Reshaping a nanobody against a Desulfobacterales fatty-acid-CoA ligase

The target is a long-chain-fatty-acid-CoA ligase from a Desulfobacterales bacterium, or possibly one domain of it: MKNKKKRLTNTVINKKEARHLRALGHHLSPLAMLGREGAADSVLAAINDVLRKRELIKIKIQNNCPLERQEAATIVSSASGSAVVQVIGHMILLYRPNPDLPAEQRIRF

The starting binder was a 113-residue nanobody: QVQLQESGGGLVQPGGSLRLSCAASGTSYLSLIMGWYRQAPGKERELVASIYRDTITVYAESVEGRFTISRDNVKNTLYLQMNSLKPEDTAMYYCRDKETDSWGQGTQVTVSS

The two are predicted to dock like this:
């Protein structure tokens, strides 16, 4: 599914960065869930809150979610201004840099 | 709980256009996440397009550039503009409210010379 975005900012990563992020994210536990209501505003707000504190997060698509995996990835990344690093199984790995974090908490490439 | 009614289907020649509409009945509003699906004979129902609010749209690759999903929140109506129609677009088209998991009864689109 192709995505048409109508946002002010996007996160863009190249192939080297994507590979590095996938390695960092391999063992992450999901910090947010997409359930029966899909990408409701409250769920998207929670994802934004987590992304303010962590540049790389994993979210889980629960079995009762009405969104298809790629559809969910597109909606969540567009609404949060994050890059989709990986969609695998029922997991979505998202990256959004935050220059306001202390340097030791920021992901370096 | 939300009852959806599709309209606008019909018979059209290849290259033609149709505009499908989906309206909610009663006092309910369409949810933030709405989608159009289609089912051709002998095939599984597939996502054609979805829209989050009126800003983020997602399309199947087979319809990208030819179909446009939109919504009118005042009229409480979802639309699918279908241009450059092909015989392989022939299917029953369904509107789905993706938060309430409500479906319409469908409207037939037939593309044939």
């Amino acid at each position: 599914m192709k995505n048409k975005k109508k946002r002010l900012t996007n996160t863009v990563i190249n192939k080297k960065e994507a590979r590095h992020l996938r390695a960092l994210g391999h063992h992450l536990s999901p910090l947010a869930m997409l359930g029966r209501e899909g990408a409701a505003d409250s769920v998207l707000a929670a994802i934004n809150d987590v992304l303010r504190k962590r540049e790389l997060i994993k979210i889980k698509i629960q079995n009762n979610c009405p969104l298809e995996r790629q559809e969910a990835a597109t909606i969540v990344s567009s609404a949060s201004g994050s890059a989709v690093v990986q969609v695998i199984g029922h997991m979505i790995l998202l990256y959004r840099p935050n220059p306001d974090l202390p340097a030791e908490q920021r992901i370096r490439f | 709980q939300v009852q959806l009614q599709e309209s606008g289907g019909g018979l059209v020649q290849p290259g033609g256009s149709l505009r499908l509409s989906c309206a909610a009945s009663g006092t309910s509003y369409l949810s933030l996440i709405m989608g159009w699906y289609r089912q051709a004979p002998g095939k599984e129902r597939e996502l054609v397009a979805s829209i989050y609010r009126d800003t983020i749209t997602v399309y199947a690759e087979s319809v990208e550039g030819r179909f446009t999903i939109s919504r009118d929140n005042v009229k409480n109506t979802l639309y699918l503009q279908m241009n450059s129609l092909k015989p392989e677009d022939t299917a029953m088209y369904y509107c789905r409210d993706k938060e309430t998991d409500s479906w319409g009864q469908g409207t037939q689109v037939t593309v044939s010379s």

The site combined a helical surface, including target L44, E71, T74 and I75, with loops carrying A39, P66 and L67. The starting nanobody also reached target D41 and the target's N-terminus. Numbering runs sequentially along each chain, without an antibody scheme.

Nothing here was made or assayed, so all structures and outcomes are predictions. Each step placed replacements in the parent, meaning the best nanobody so far, and was compared with it.

Step 1. S50G/R53A/Y59I replaced three CDR2 residues. S50 had hydrogen-bonded to target E71, R53 had formed a salt bridge with target D41, and Y59 had lain against target K2 and K4. All told, the variant was predicted to bind more weakly, and it was dropped. No reliable pose emerged. Removing two polar partners of acidic residues may have hurt, though no replacement was tested alone.

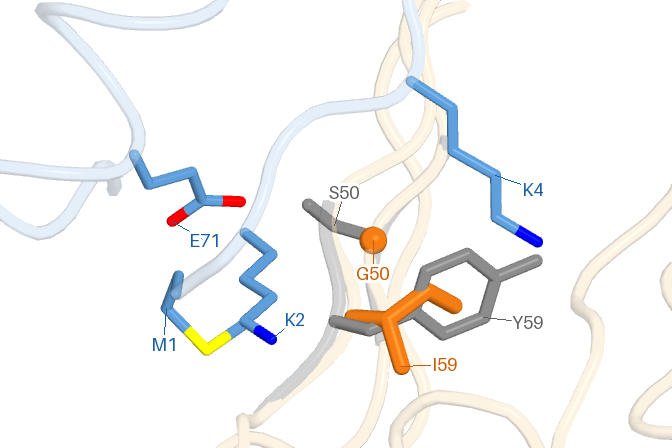
Y59I and S50G laid onto the parent's pose near target M1, K2, K4 and E71, with old side chains gray, new ones orange and target residues blue. Each close-up shows one of several predicted models, with close polar atoms joined by dashes; only those that persist from model to model count as bonds in the text.

Step 2. I33L/Y52L/R53K/V58A altered CDR1 and CDR2. I33 had packed against target A39 and L67, Y52 against L44 and I75, and V58 against M1 and T74. Both Y52 and R53 had bonded to target D41. The set made predicted binding stronger and gave a new parent. The nanobody shifted, giving up contacts with target M1, K2 and S78. L33 kept target L67, K53 kept the salt bridge, L52 made only glancing contacts, and A58 met target E71 and T74. Smaller side chains at 52 and 58 may have allowed a better seat on the helix.

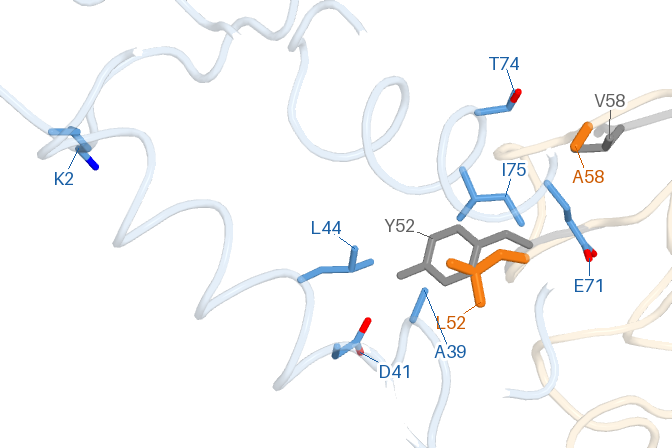
V58A and Y52L among target A39, D41, L44, E71, T74 and I75.

Step 3. Y29S removed a CDR1 ring that had no lasting contact with the target. Predicted binding with Y29S held, and the parent stayed. Serine found no partner either, suggesting that this position lay outside the interface.

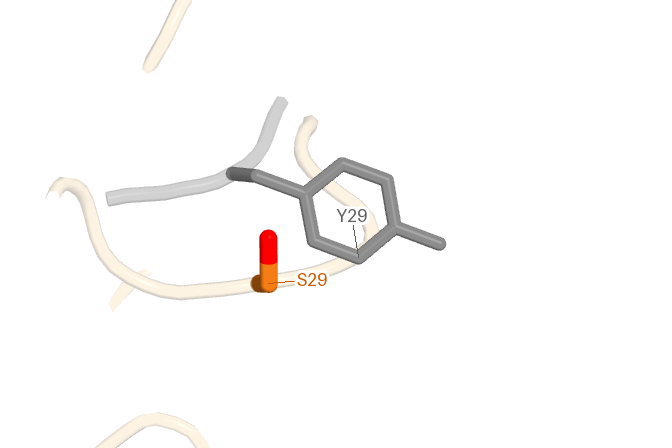
Y29S, with no target residue near enough to draw.

Step 4. Y29S/T55G/E99I changed one residue in each CDR, none of which had steadily touched the target. Overall, the variant was expected to bind more weakly and was set aside. Its pose was uncertain, and the old contacts did not explain the loss.

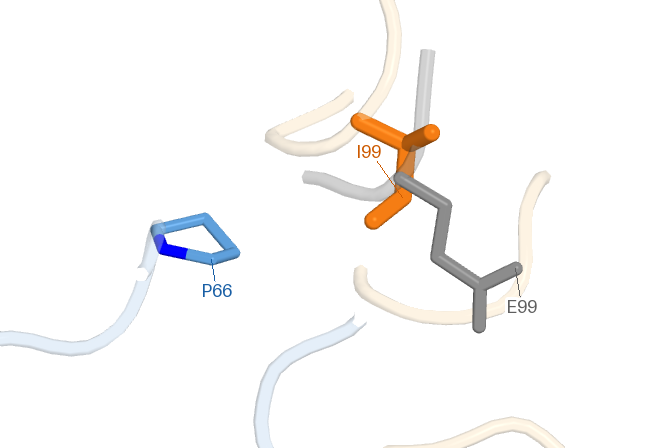
E99I beside target P66.

Step 5. L33Y/S50N/I56D/R96K spanned all three CDRs. L33 had rested on target L67, S50 had hydrogen-bonded to target E71, and I56 had covered target I75 and A79. R96 had no regular partner. These replacements made predicted binding far weaker and were discarded. The variant had no dependable pose. Aspartate is costly to bury against a nonpolar patch, and tyrosine may have crowded position 33, but the blame could not be divided.

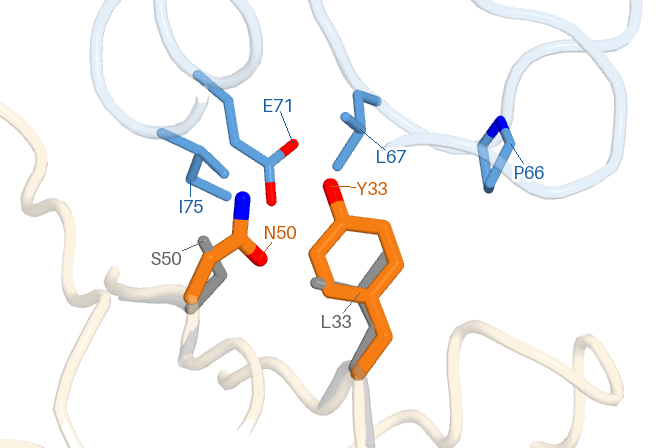
L33Y and S50N laid onto the parent's pose near target P66, L67, E71 and I75.

Step 6. L32N/T57A/E99I replaced L32 in CDR1 and E99 in CDR3, neither in steady contact, and T57 in CDR2, which had grazed target T74. Modelled binding improved greatly, and this became the parent. I99 packed against target E37, and L33 added target P66, while N32 and A57 made no new contacts. Exchanging an acid for a hydrophobic group near E37 plausibly removed repulsion and added packing. Still, E99I was not isolated, and it had also been part of the weaker step 4 variant.

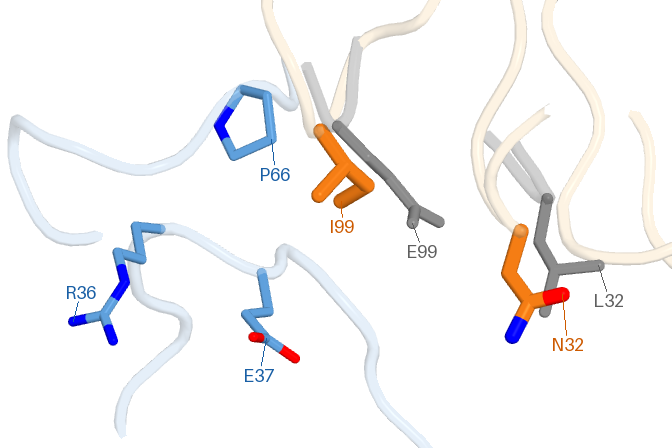
E99I and L32N, shown with target R36, E37 and P66.

Step 7. D54N neutralized a CDR2 residue with no consistent target contact. In the end, the variant was predicted to bind about the same and was not kept. N54 also stayed clear of the target, so the charge here seemed to matter little.

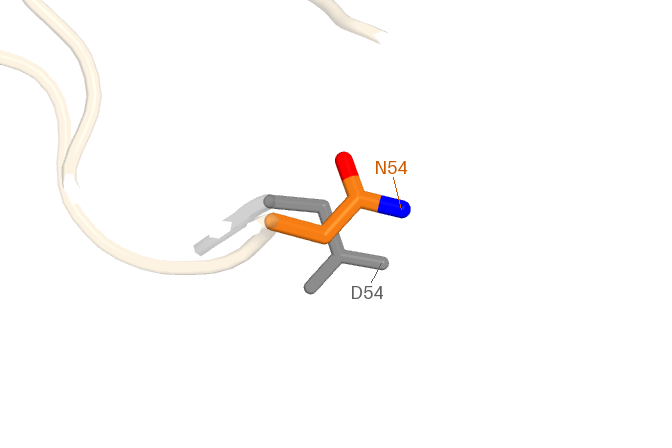
D54N, with no target residue close enough to show.

Step 8. L33G/L52V/K53N/I99F changed four contacting residues. L33 had packed on target P66 and L67, L52 on I75 and I99 on E37, while K53 had paired with target D41. The combination made computed binding much weaker, so the parent remained. No trustworthy pose was found. Shrinking both leucines probably stripped away nonpolar packing, although the lost charge or the new ring could also have contributed.

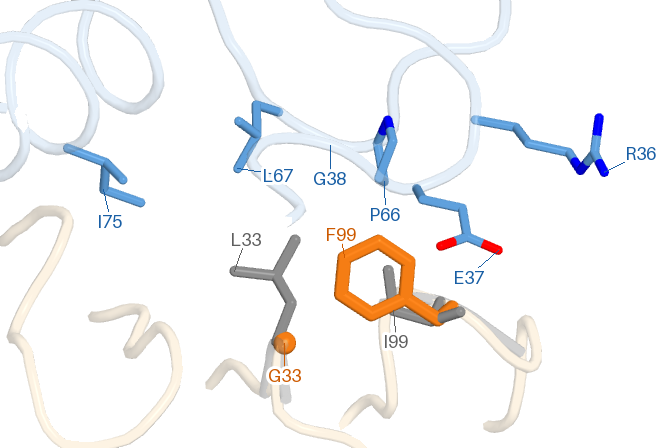
I99F and L33G laid onto the parent's pose near target R36, E37, P66, L67 and I75.

Step 9. A57R put a long, positive side chain where alanine had brushed target T74. Predicted binding with A57R worsened, and alanine was retained. Arginine likewise only skimmed T74. The contacts gave no clear reason, though the added bulk and charge had found no partner.

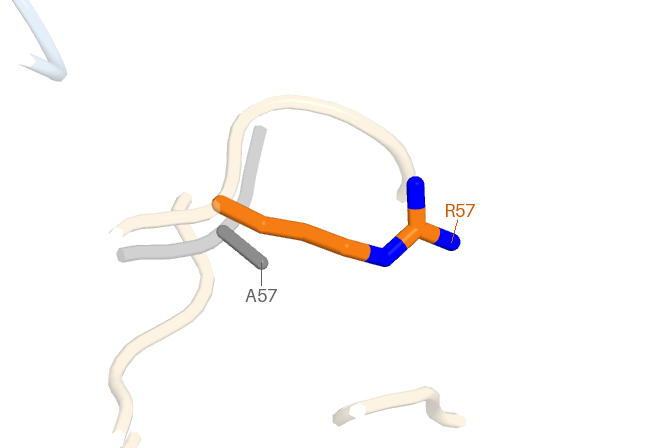
A57R, with no target residue within drawing range.

Step 10. T55G removed a CDR2 side chain that had made no stable contact. On balance, the variant was predicted to bind more strongly, and it became the parent. The G55 backbone hydrogen-bonded to target R7, L52 gained target A39, and A58 gained target I75, while K53 lost its salt bridge to target D41. Glycine permits backbone angles that threonine resists, which may have let the loop settle closer. The same replacement had been in the weaker step 4 variant, so its benefit apparently depended on the surrounding sequence.

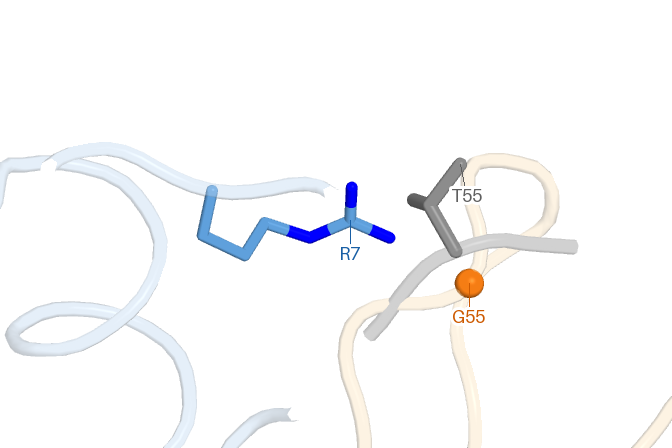
T55G next to target R7.

Step 11. D54N was tried on the new parent, where D54 lightly touched target R7. It made no appreciable difference to predicted binding and was not adopted. N54 brushed target D41 and L44 instead, apparently trading one marginal contact for others.

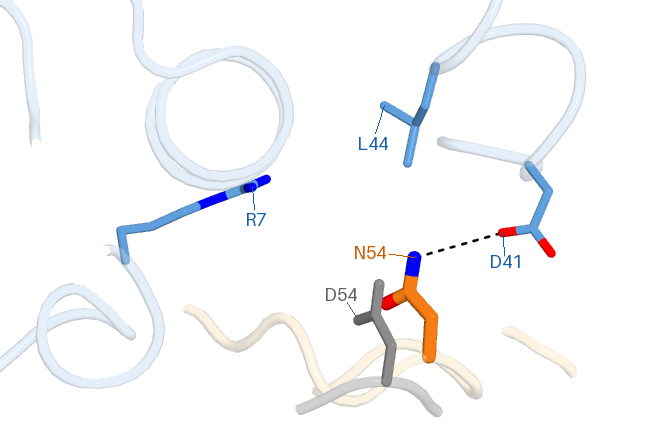
D54N with target R7, D41 and L44.

Step 12. S28G trimmed a CDR1 serine that had no persistent target contact. Computed binding with S28G was essentially unchanged, and serine stayed. Glycine made no contact either, so this position, like 29, seemed peripheral.

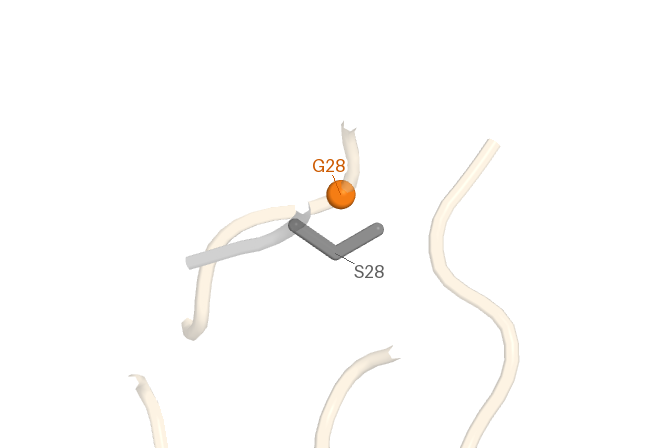
S28G, with no target residue nearby to draw.

Step 13. L52P/D54R/G55K/I56V rewrote much of CDR2. L52 had packed on target A39 and I75, and I56 on target I75 and A79. D54 had grazed target R7, and G55 had hydrogen-bonded to it. Taken together, the replacements were predicted to weaken binding sharply and were dropped. The pose could not be placed with confidence. Adding proline while removing glycine may have distorted the loop, and two new positive charges near R7 may have been repelled.

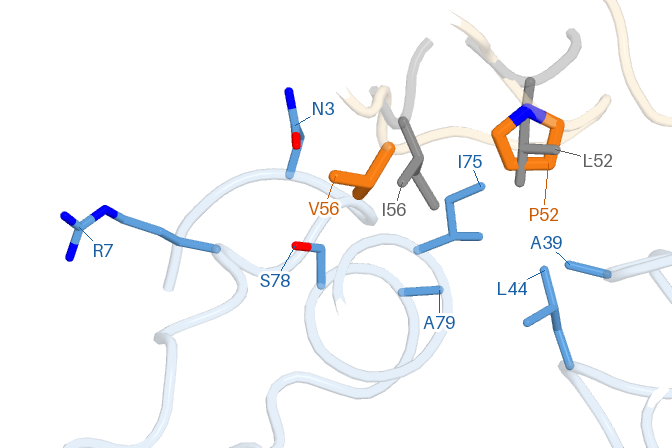
I56V and L52P among target R7, A39, L44, I75, S78 and A79.

Step 14. N32Q added one methylene to a CDR1 residue that had just reached target A39 and A40. It made predicted binding far weaker, and N32 was kept. Q32 lightly touched the same pair plus target D41. Such faint contacts did not explain so large a loss, though the longer side chain may have fitted poorly against this loop.

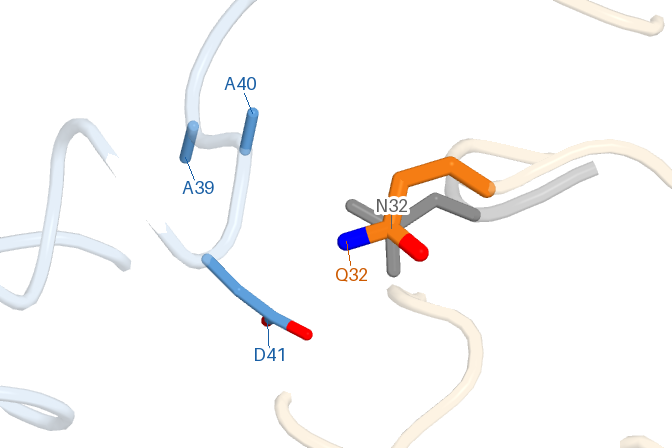
N32Q beside target A39, A40 and D41.

Step 15. N32P/L52P/I56E/I99L altered all three CDRs. N32 had skimmed target A39 and A40, L52 and I56 had shared target I75, and I99 had leaned on target E37. Expected binding worsened greatly, leaving the parent in place. No credible pose resulted. As in step 5, an acid replaced a residue that had covered nonpolar surface, and the two prolines may also have strained their loops.

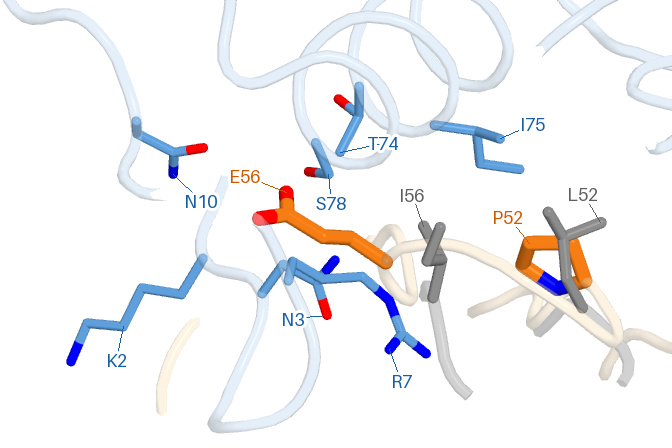
I56E and L52P laid onto the parent's pose near target R7, T74, I75 and S78.

Step 16. L33V/L52H/G55I/A58V changed four interface residues. L33 had packed on target P66 and L67, L52 on A39 and I75, and A58 on E71, T74 and I75. G55 had bonded to target R7. All told, the variant was predicted to bind far more weakly and was not carried forward. The pose moved. H52 kept its packing and hydrogen-bonded to the target A39 backbone, and K53 regained target D41. However, V33 made only faint contacts, I55 lost target R7, and V58 lost target I75. Framework L47 also stopped packing on target E71, and K98 lost its hydrogen bond to the target P66 backbone. The new polar contacts apparently could not make up for the poorer fit.

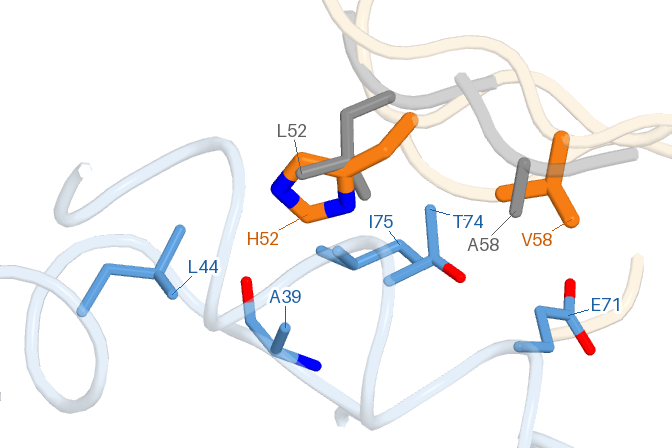
L52H and A58V with target A39, L44, E71, T74 and I75.

The best design was the step 10 variant, carrying L32N/I33L/Y52L/R53K/T55G/T57A/V58A/E99I. Its interface was modelled with confidence, and it was predicted to bind far more strongly than the start: QVQLQESGGGLVQPGGSLRLSCAASGTSYLSNLMGWYRQAPGKERELVASILKDGIAAYAESVEGRFTISRDNVKNTLYLQMNSLKPEDTAMYYCRDKITDSWGQGTQVTVSS

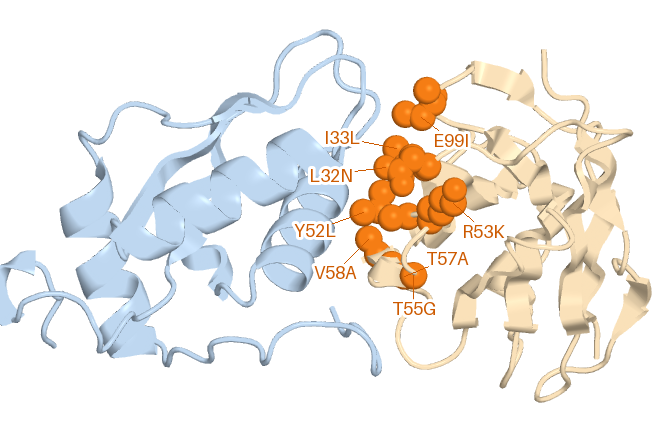
The final complex, with the target pale blue, the binder pale orange and the side chains that differ from the start as orange spheres.

For this target, the predictions favored aliphatic side chains over its nonpolar patches: binder L33 on target P66 and L67, and binder L52 and I56 around target A39, I75 and A79. Binder A58 sat against the helix at target E71, T74 and I75, and binder I99 packed on target E37. Target E71 had two polar partners, a hydrogen bond from binder S50 and a salt bridge from binder K98, with binder L47 packed alongside. Much of this support came from grouped replacements or unchanged residues.

Single replacements favored glycine at binder 55, whose backbone reached target R7, asparagine over glutamine at 32, and alanine over arginine at 57. Binder positions 28, 29 and 54 tolerated the changes tried, and the salt bridge to target D41 appeared dispensable. Acids at 56, proline at 52, and much smaller or bulkier residues at 33 occurred only in combinations with much weaker predicted binding, so the predictions favored avoiding them.